Nanobody substitutions against ketopantoate hydroxymethyltransferase

The target is ketopantoate hydroxymethyltransferase from Paenibacillus, possibly a single domain of it.

Target sequence: MITSAFKNELAEYTAGRITKVSLNSGAYVITAFTVKQVDNGTVTLNYLIPLGAVATVNRVEVKSSTVTISDHPVSIPIATDTLIVQVISVEE

Starting nanobody, numbered sequentially along the chain: QVQLVESGGGLVQAGGSLRLSCAASGFTFSRNIMWWYRQAPGKEREWVAAIVASGSRTWYADSVKGRFTISRDNAKNTVYLQMNSLKPEDTAVYYCNVDVQRGPDSADNYWGQGTQVTVSA

The predicted pose of the binder on its target:
Amino acid sequence: MITSAFKNELAEYTAGRITKVSLNSGAYVITAFTVKQVDNGTVTLNYLIPLGAVATVNRVEVKSSTVTISDHPVSIPIATDTLIVQVISVEE
Amino acid sequence: QVQLVESGGGLVQAGGSLRLSCAASGFTFSRNIMWWYRQAPGKEREWVAAIVASGSRTWYADSVKGRFTISRDNAKNTVYLQMNSLKPEDTAVYYCNVDVQRGPDSADNYWGQGTQVTVSA
């Protein structure tokens, strides 16, 4: 079992590796975050999607310079400037 | 060539006020979110405030909410940070920042040189 201390170290490493969020397979790219922090083995990542960036977010990729860290389908209509709160947990 | 130039920093007593400016060129200012960050000595750069392209929506870090106000003048390609009720903890180099979309899965991030804000007790 991975200890809580080491889970937090892995989360710190993960947060340090995140360079961008890609929406809809690269249609809009975010490199500035309002929050990128680690607490209790969890990375919290907050960012703004402006109105007009994409009509509906269908895919969210969190990336480093070399790999995709997370990738999942969504369905989020963007009718106004939207703050996204995203949580990434390291799991066994 | 994108250029961001911050100004308006200085030395101020706790409780005082400063207004920072960031003059922007080399990109379509009116189509981009503008950001303020700060970095205290020995600390990571942290986000302070953001303002959408139109100026109609703003967001603030909890540590500055109610004290700082971000604004923009799209005719002058300038973003501002009004800092009131300053605390010693606000001492940092303040940077403006922009993400410029360059194409599929590509954006370029640009920083200014920064302006020093020092708040004495």

All structures and binding effects here come from computation, not experiment.

The first mutant carries S106P in the nanobody's CDR3, and it ranks far worse than the starting design. S106 only grazes the target's V29, yet with proline there the complex cannot be modelled reliably. Proline restricts the backbone and removes its amide hydrogen, so it probably disturbs the loop beside the binder's D105, which pairs with the target's K20 and K63. We keep the serine.

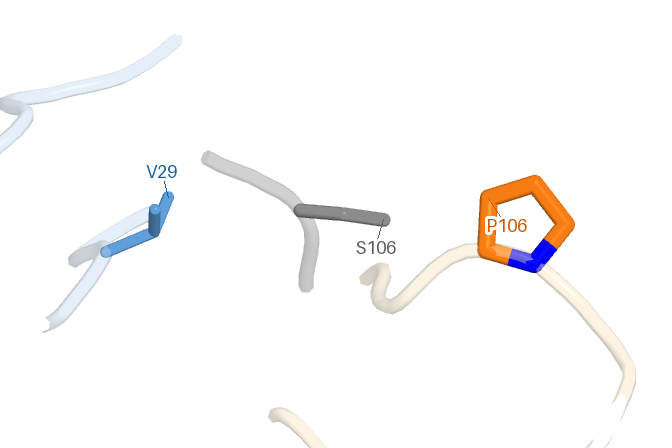
S106P near the target's V29, laid onto the earlier pose, with the old side chain gray, the new one orange and target residues blue. These views use one predicted model apiece and draw its polar contacts as dashes; the discussion ignores those that don't recur across predictions.

With S106Y at the same position, the predicted effect is neutral. Tyrosine brushes the target's V29 just as serine does, although the binder's D105 loses its salt bridge to K20. There is apparently room for a large side chain but little for it to do, and the starting design stays.

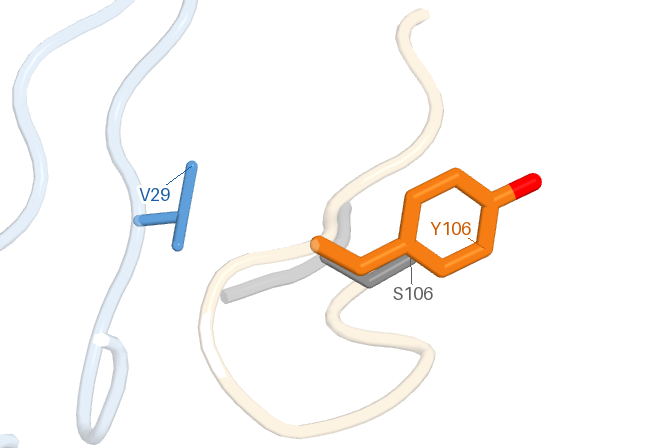
S106Y beside the target's V29.

S56E, in CDR2, is predicted to improve binding. Neither serine nor glutamate holds a steady contact with the target, so the contacts do not explain the gain. This mutant becomes the best design so far.

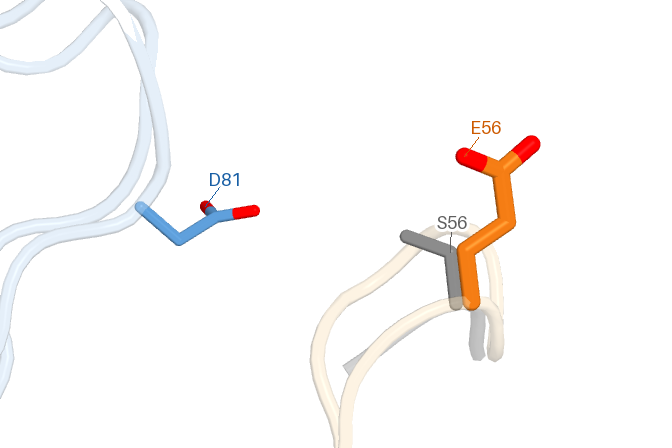
S56E with the target's D81.

Next door, G55R ranks about the same as that design. The arginine, like the glycine, makes no lasting contact with the target, and it is not adopted here.

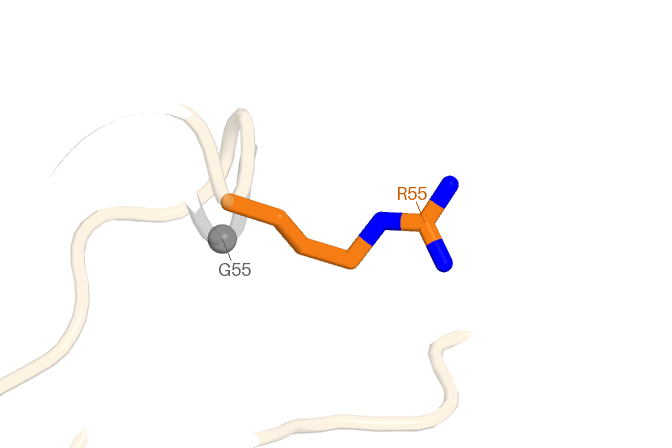
G55R, with no target residue close enough to draw.

For G103S in CDR3, the predicted effect is strongly negative. G103 has only a faint contact with the target's G26, but the serine mutant has no dependable binding pose. Glycine can take backbone angles that other residues find costly, and this loop may need one. The glycine stays.

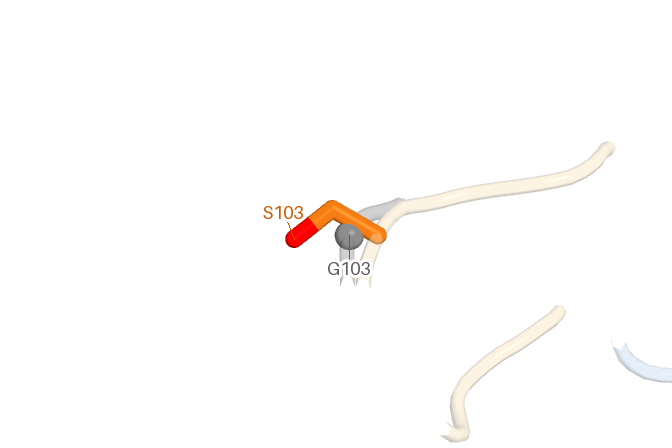
G103S, with no target residue within drawing range.

A mutant combining R57N in CDR2 with Q101D, G103Y and A107L in CDR3 ranks far worse. Beforehand, R57 hydrogen-bonds to the target's T80 and rests on D81, Q101 lies against Y28 and bonds to the backbone of V29, G103 skims G26, and A107 sits on V29. Afterwards the nanobody cannot be placed with confidence. Losing G103 might be enough, given the serine result, but the blame cannot be divided, and all four are dropped.

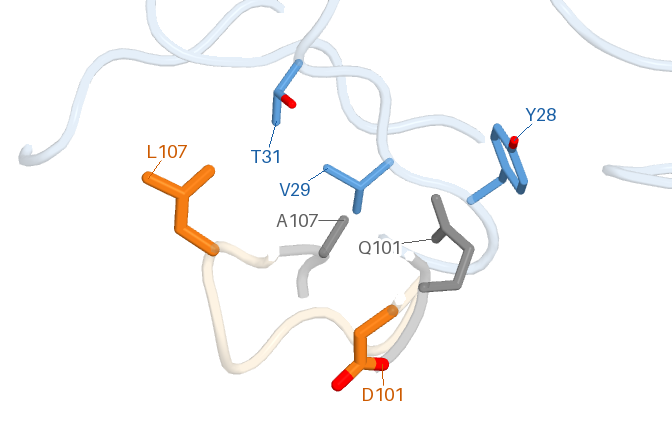
Q101D and A107L laid onto the earlier pose, with the target's Y28, V29 and T31.

Q101L on its own is predicted to impair binding severely. Glutamine does two jobs here, packing against the ring of the target's Y28 and hydrogen-bonding to the backbone of V29. Leucine could in principle do the first but not the second, and no reliable pose emerges. I infer that the amide helps anchor CDR3 to this strand, and Q101 remains.

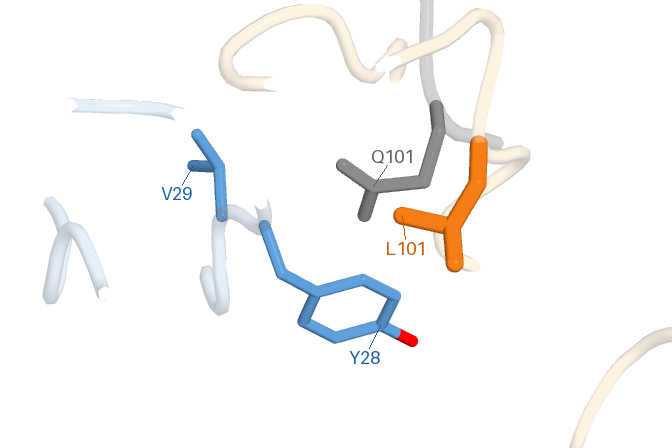
Q101L laid onto the earlier pose, beside the target's Y28 and V29.

Back in CDR2, A53P has a positive predicted effect. Alanine has no steady contact, whereas proline lightly touches the target's P50, and the binder's I33 in CDR1 now also packs against the target's L48. Proline may steady the loop in a shape that suits this nonpolar patch. It joins E56 in the best design so far.

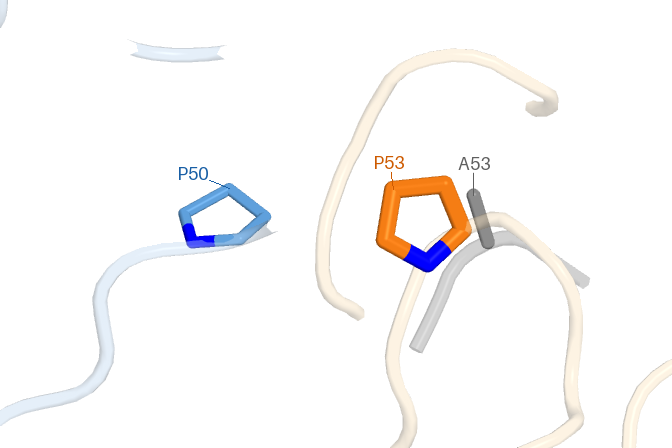
A53P near the target's P50.

R31G in CDR1 leaves predicted binding essentially unchanged. Neither residue engages the target steadily, which fits the indifference to losing a long, charged side chain. We stay with arginine.

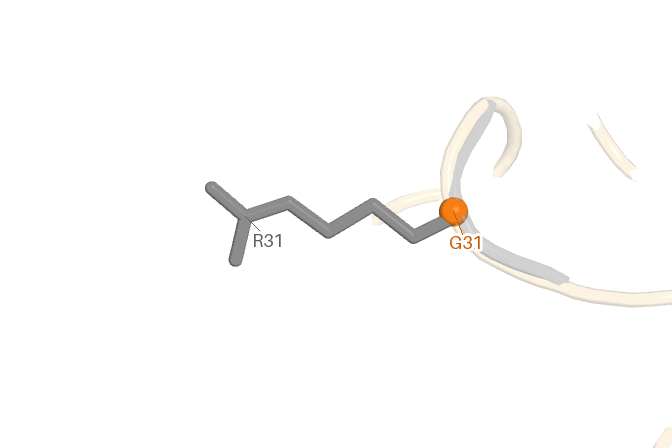
R31G, with no target residue near enough to show.

S106Y, now on the design carrying P53 and E56, again ranks about level. The tyrosine still only grazes the target's V29, and is again left out.

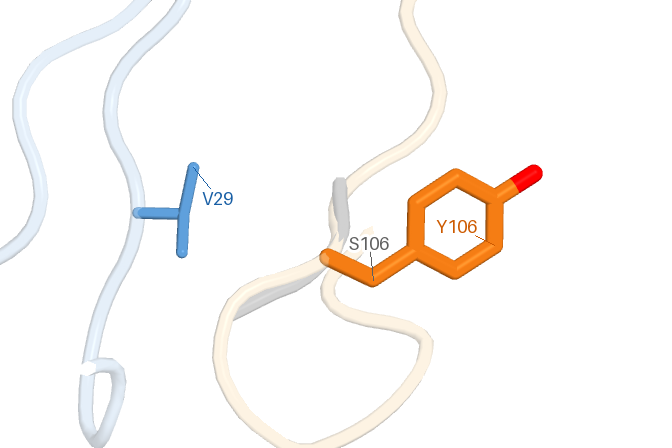
S106Y and the target's V29 in the updated design.

Together, P53A, S54D and R57Q in CDR2 and S106D in CDR3 are predicted to impair binding greatly. Returning to alanine removes the light touch on the target's P50. Q57 keeps the hydrogen bond to T80 but loses arginine's packing on D81 and its bond to that residue's backbone. The binder's D54 finds no steady partner, and its D106 merely brushes V29. Undoing the helpful proline plausibly contributes, as might a more acidic CDR2 near the target's D81, but these effects cannot be separated. None is kept.

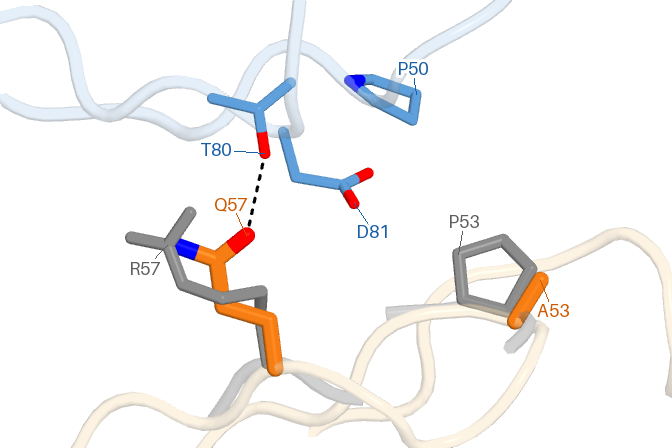
R57Q and P53A with the target's P50, T80 and D81.

V52L, also in CDR2, ranks far worse. Valine packs against the target's loop residue D81, and the leucine mutant yields no trustworthy pose. The space is probably too tight for a longer side chain that branches further out.

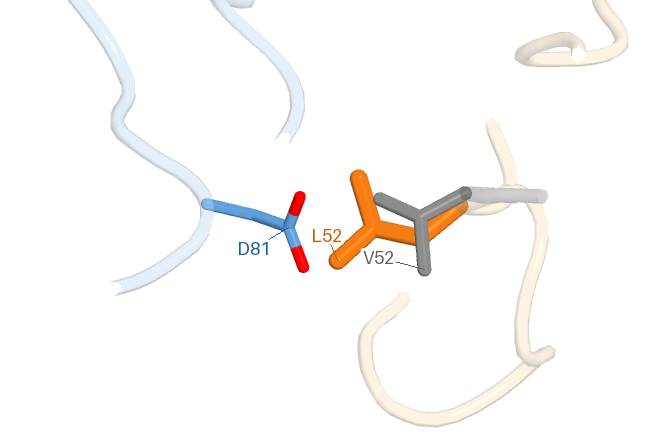
V52L beside the target's D81.

The predicted effect of V52T is negative too, though less severely. Threonine has nearly the shape of valine and still packs on the target's D81, so the contacts do not show the cause. Its hydroxyl may be poorly satisfied where a methyl group sat. Both results favor valine, which stays.

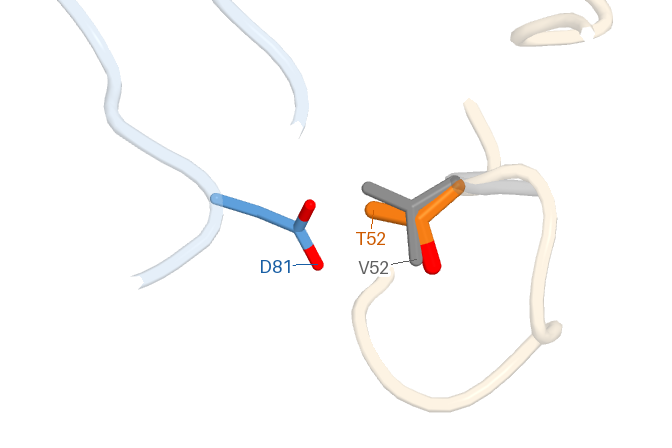
V52T beside the target's D81.

D105Y in CDR3 is predicted to impair binding. Aspartate forms salt bridges with the target's K20 and K63 and a hydrogen bond with S22, all on strands. Tyrosine loses these, while keeping the backbone hydrogen bonds to K20 and G26. It packs more widely, over S22, S25, G26, E61 and K63, and hydrogen-bonds to E61. That broader contact seems a poor trade for a negative charge between two lysines, so D105 is retained.

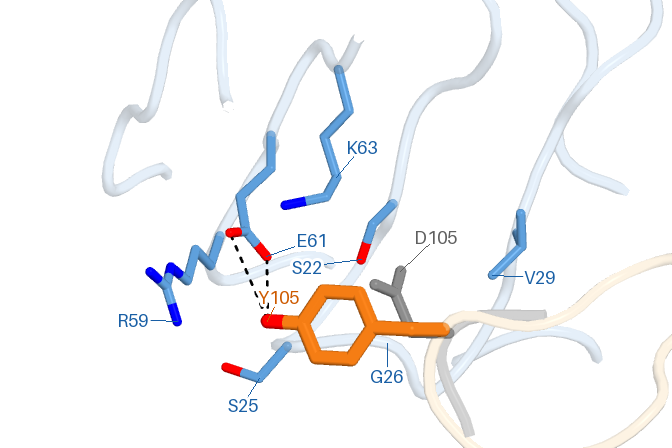
D105Y among the target's S22, S25, G26, V29, R59, E61 and K63.

A mutant with W35N in CDR1, G55R and R57S in CDR2, and P104V in CDR3 ranks better. W35 covers the target's A32, T34 and L48, whereas asparagine hardly reaches A32, against which the binder's D99 now packs. S57 gives up arginine's bonds to T80 and the D81 backbone, but hydrogen-bonds to D81 and still packs against it. V104 rests on the target's G26, which proline only skimmed, and R55 remains out of contact. G55R alone was neutral earlier and the others are not isolated, so no single substitution gets the credit. All four enter the best design so far.

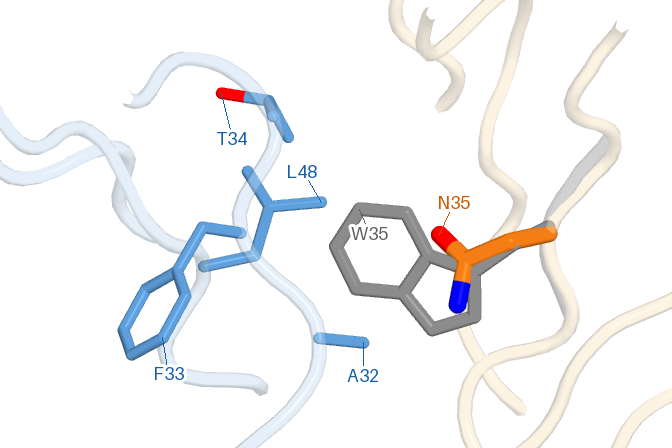
W35N with the target's A32, F33, T34 and L48.

I33F in CDR1 has a strongly negative predicted effect. Isoleucine packs against both L48 and P50 of the target, while phenylalanine keeps only P50. The larger, flat ring probably fits this patch poorly, and isoleucine stays.

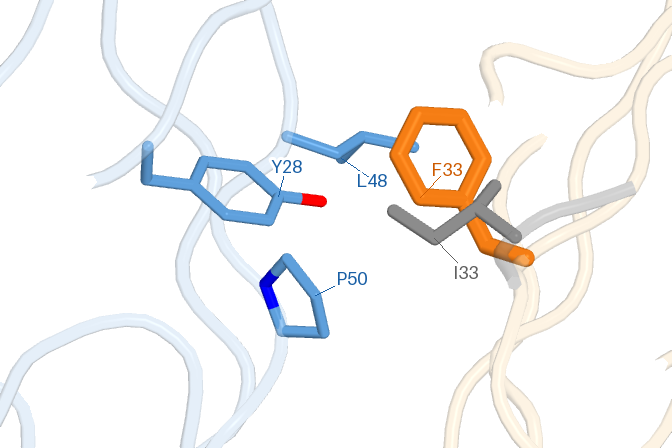
I33F near the target's Y28, L48 and P50.

S54G in CDR2 is predicted to improve binding. Serine just touches the target's D81, and glycine has no steady contact, but the surroundings shift. The binder's V52 gains packing on the target's P50, and its W59 on L83, while I33 loses L48 and S57 no longer packs on D81. Glycine may let the loop settle more comfortably. The result also suggests that losing L48 was not the whole trouble with I33F. The glycine is carried forward.

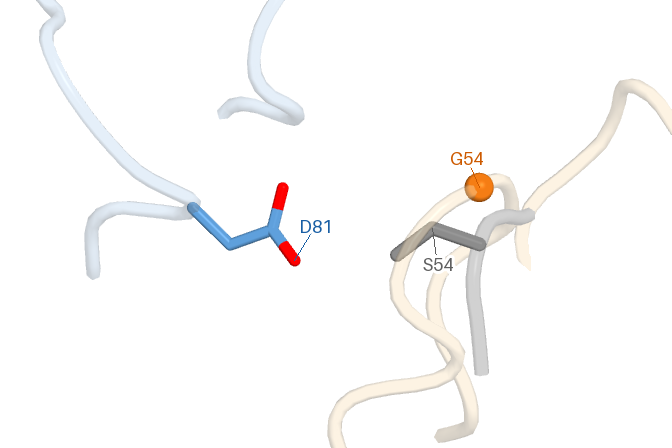
S54G near the target's D81.

The best design overall carries W35N, A53P, S54G, G55R, S56E, R57S and P104V. It ranks far better than the start, and its interface is predicted with confidence.

Final sequence: QVQLVESGGGLVQAGGSLRLSCAASGFTFSRNIMNWYRQAPGKEREWVAAIVPGRESTWYADSVKGRFTISRDNAKNTVYLQMNSLKPEDTAVYYCNVDVQRGVDSADNYWGQGTQVTVSA

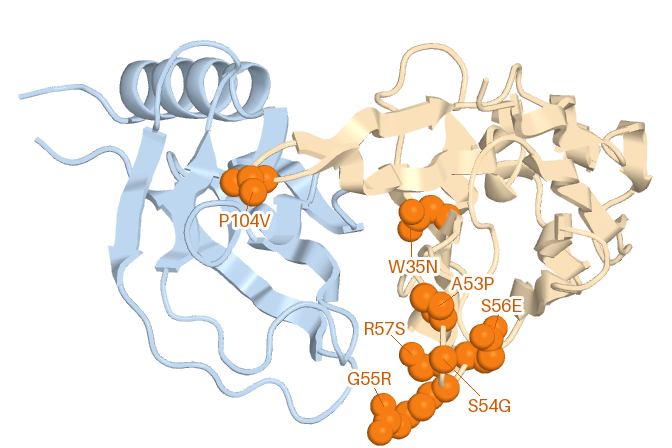
The final complex, with the target pale blue, the binder pale orange and the side chains that differ from the start as orange spheres.

For this target, the predictions favor a CDR3 rich in polar anchors. The binder needs an acid at 105 for the target's K20 and K63, and glutamine at 101 for Y28 and the V29 backbone. D99 and N109 hydrogen-bond to the target's T31, while V104 and A107 rest on G26 and V29. In the framework, Y37 bonds to the backbone of the target's F33 and W47 packs on T34, although neither was varied. The framework's E44 lies near the target's E12, a like-charge pairing that remains untested.

Around the target's L48, P50, D81 and L83, the models favor closely fitting nonpolar side chains, namely the binder's I33, V52 and W59, with S57 hydrogen-bonding to D81. They also prefer proline at 53, glycine at 54 and glutamate at 56, perhaps for their effect on CDR2 itself, since these hardly contact the target. They argue against extra bulk at binder positions 33 and 52, a hydroxyl at 52, leucine at 101, tyrosine at 105, proline at 106 and replacing the glycine at 103.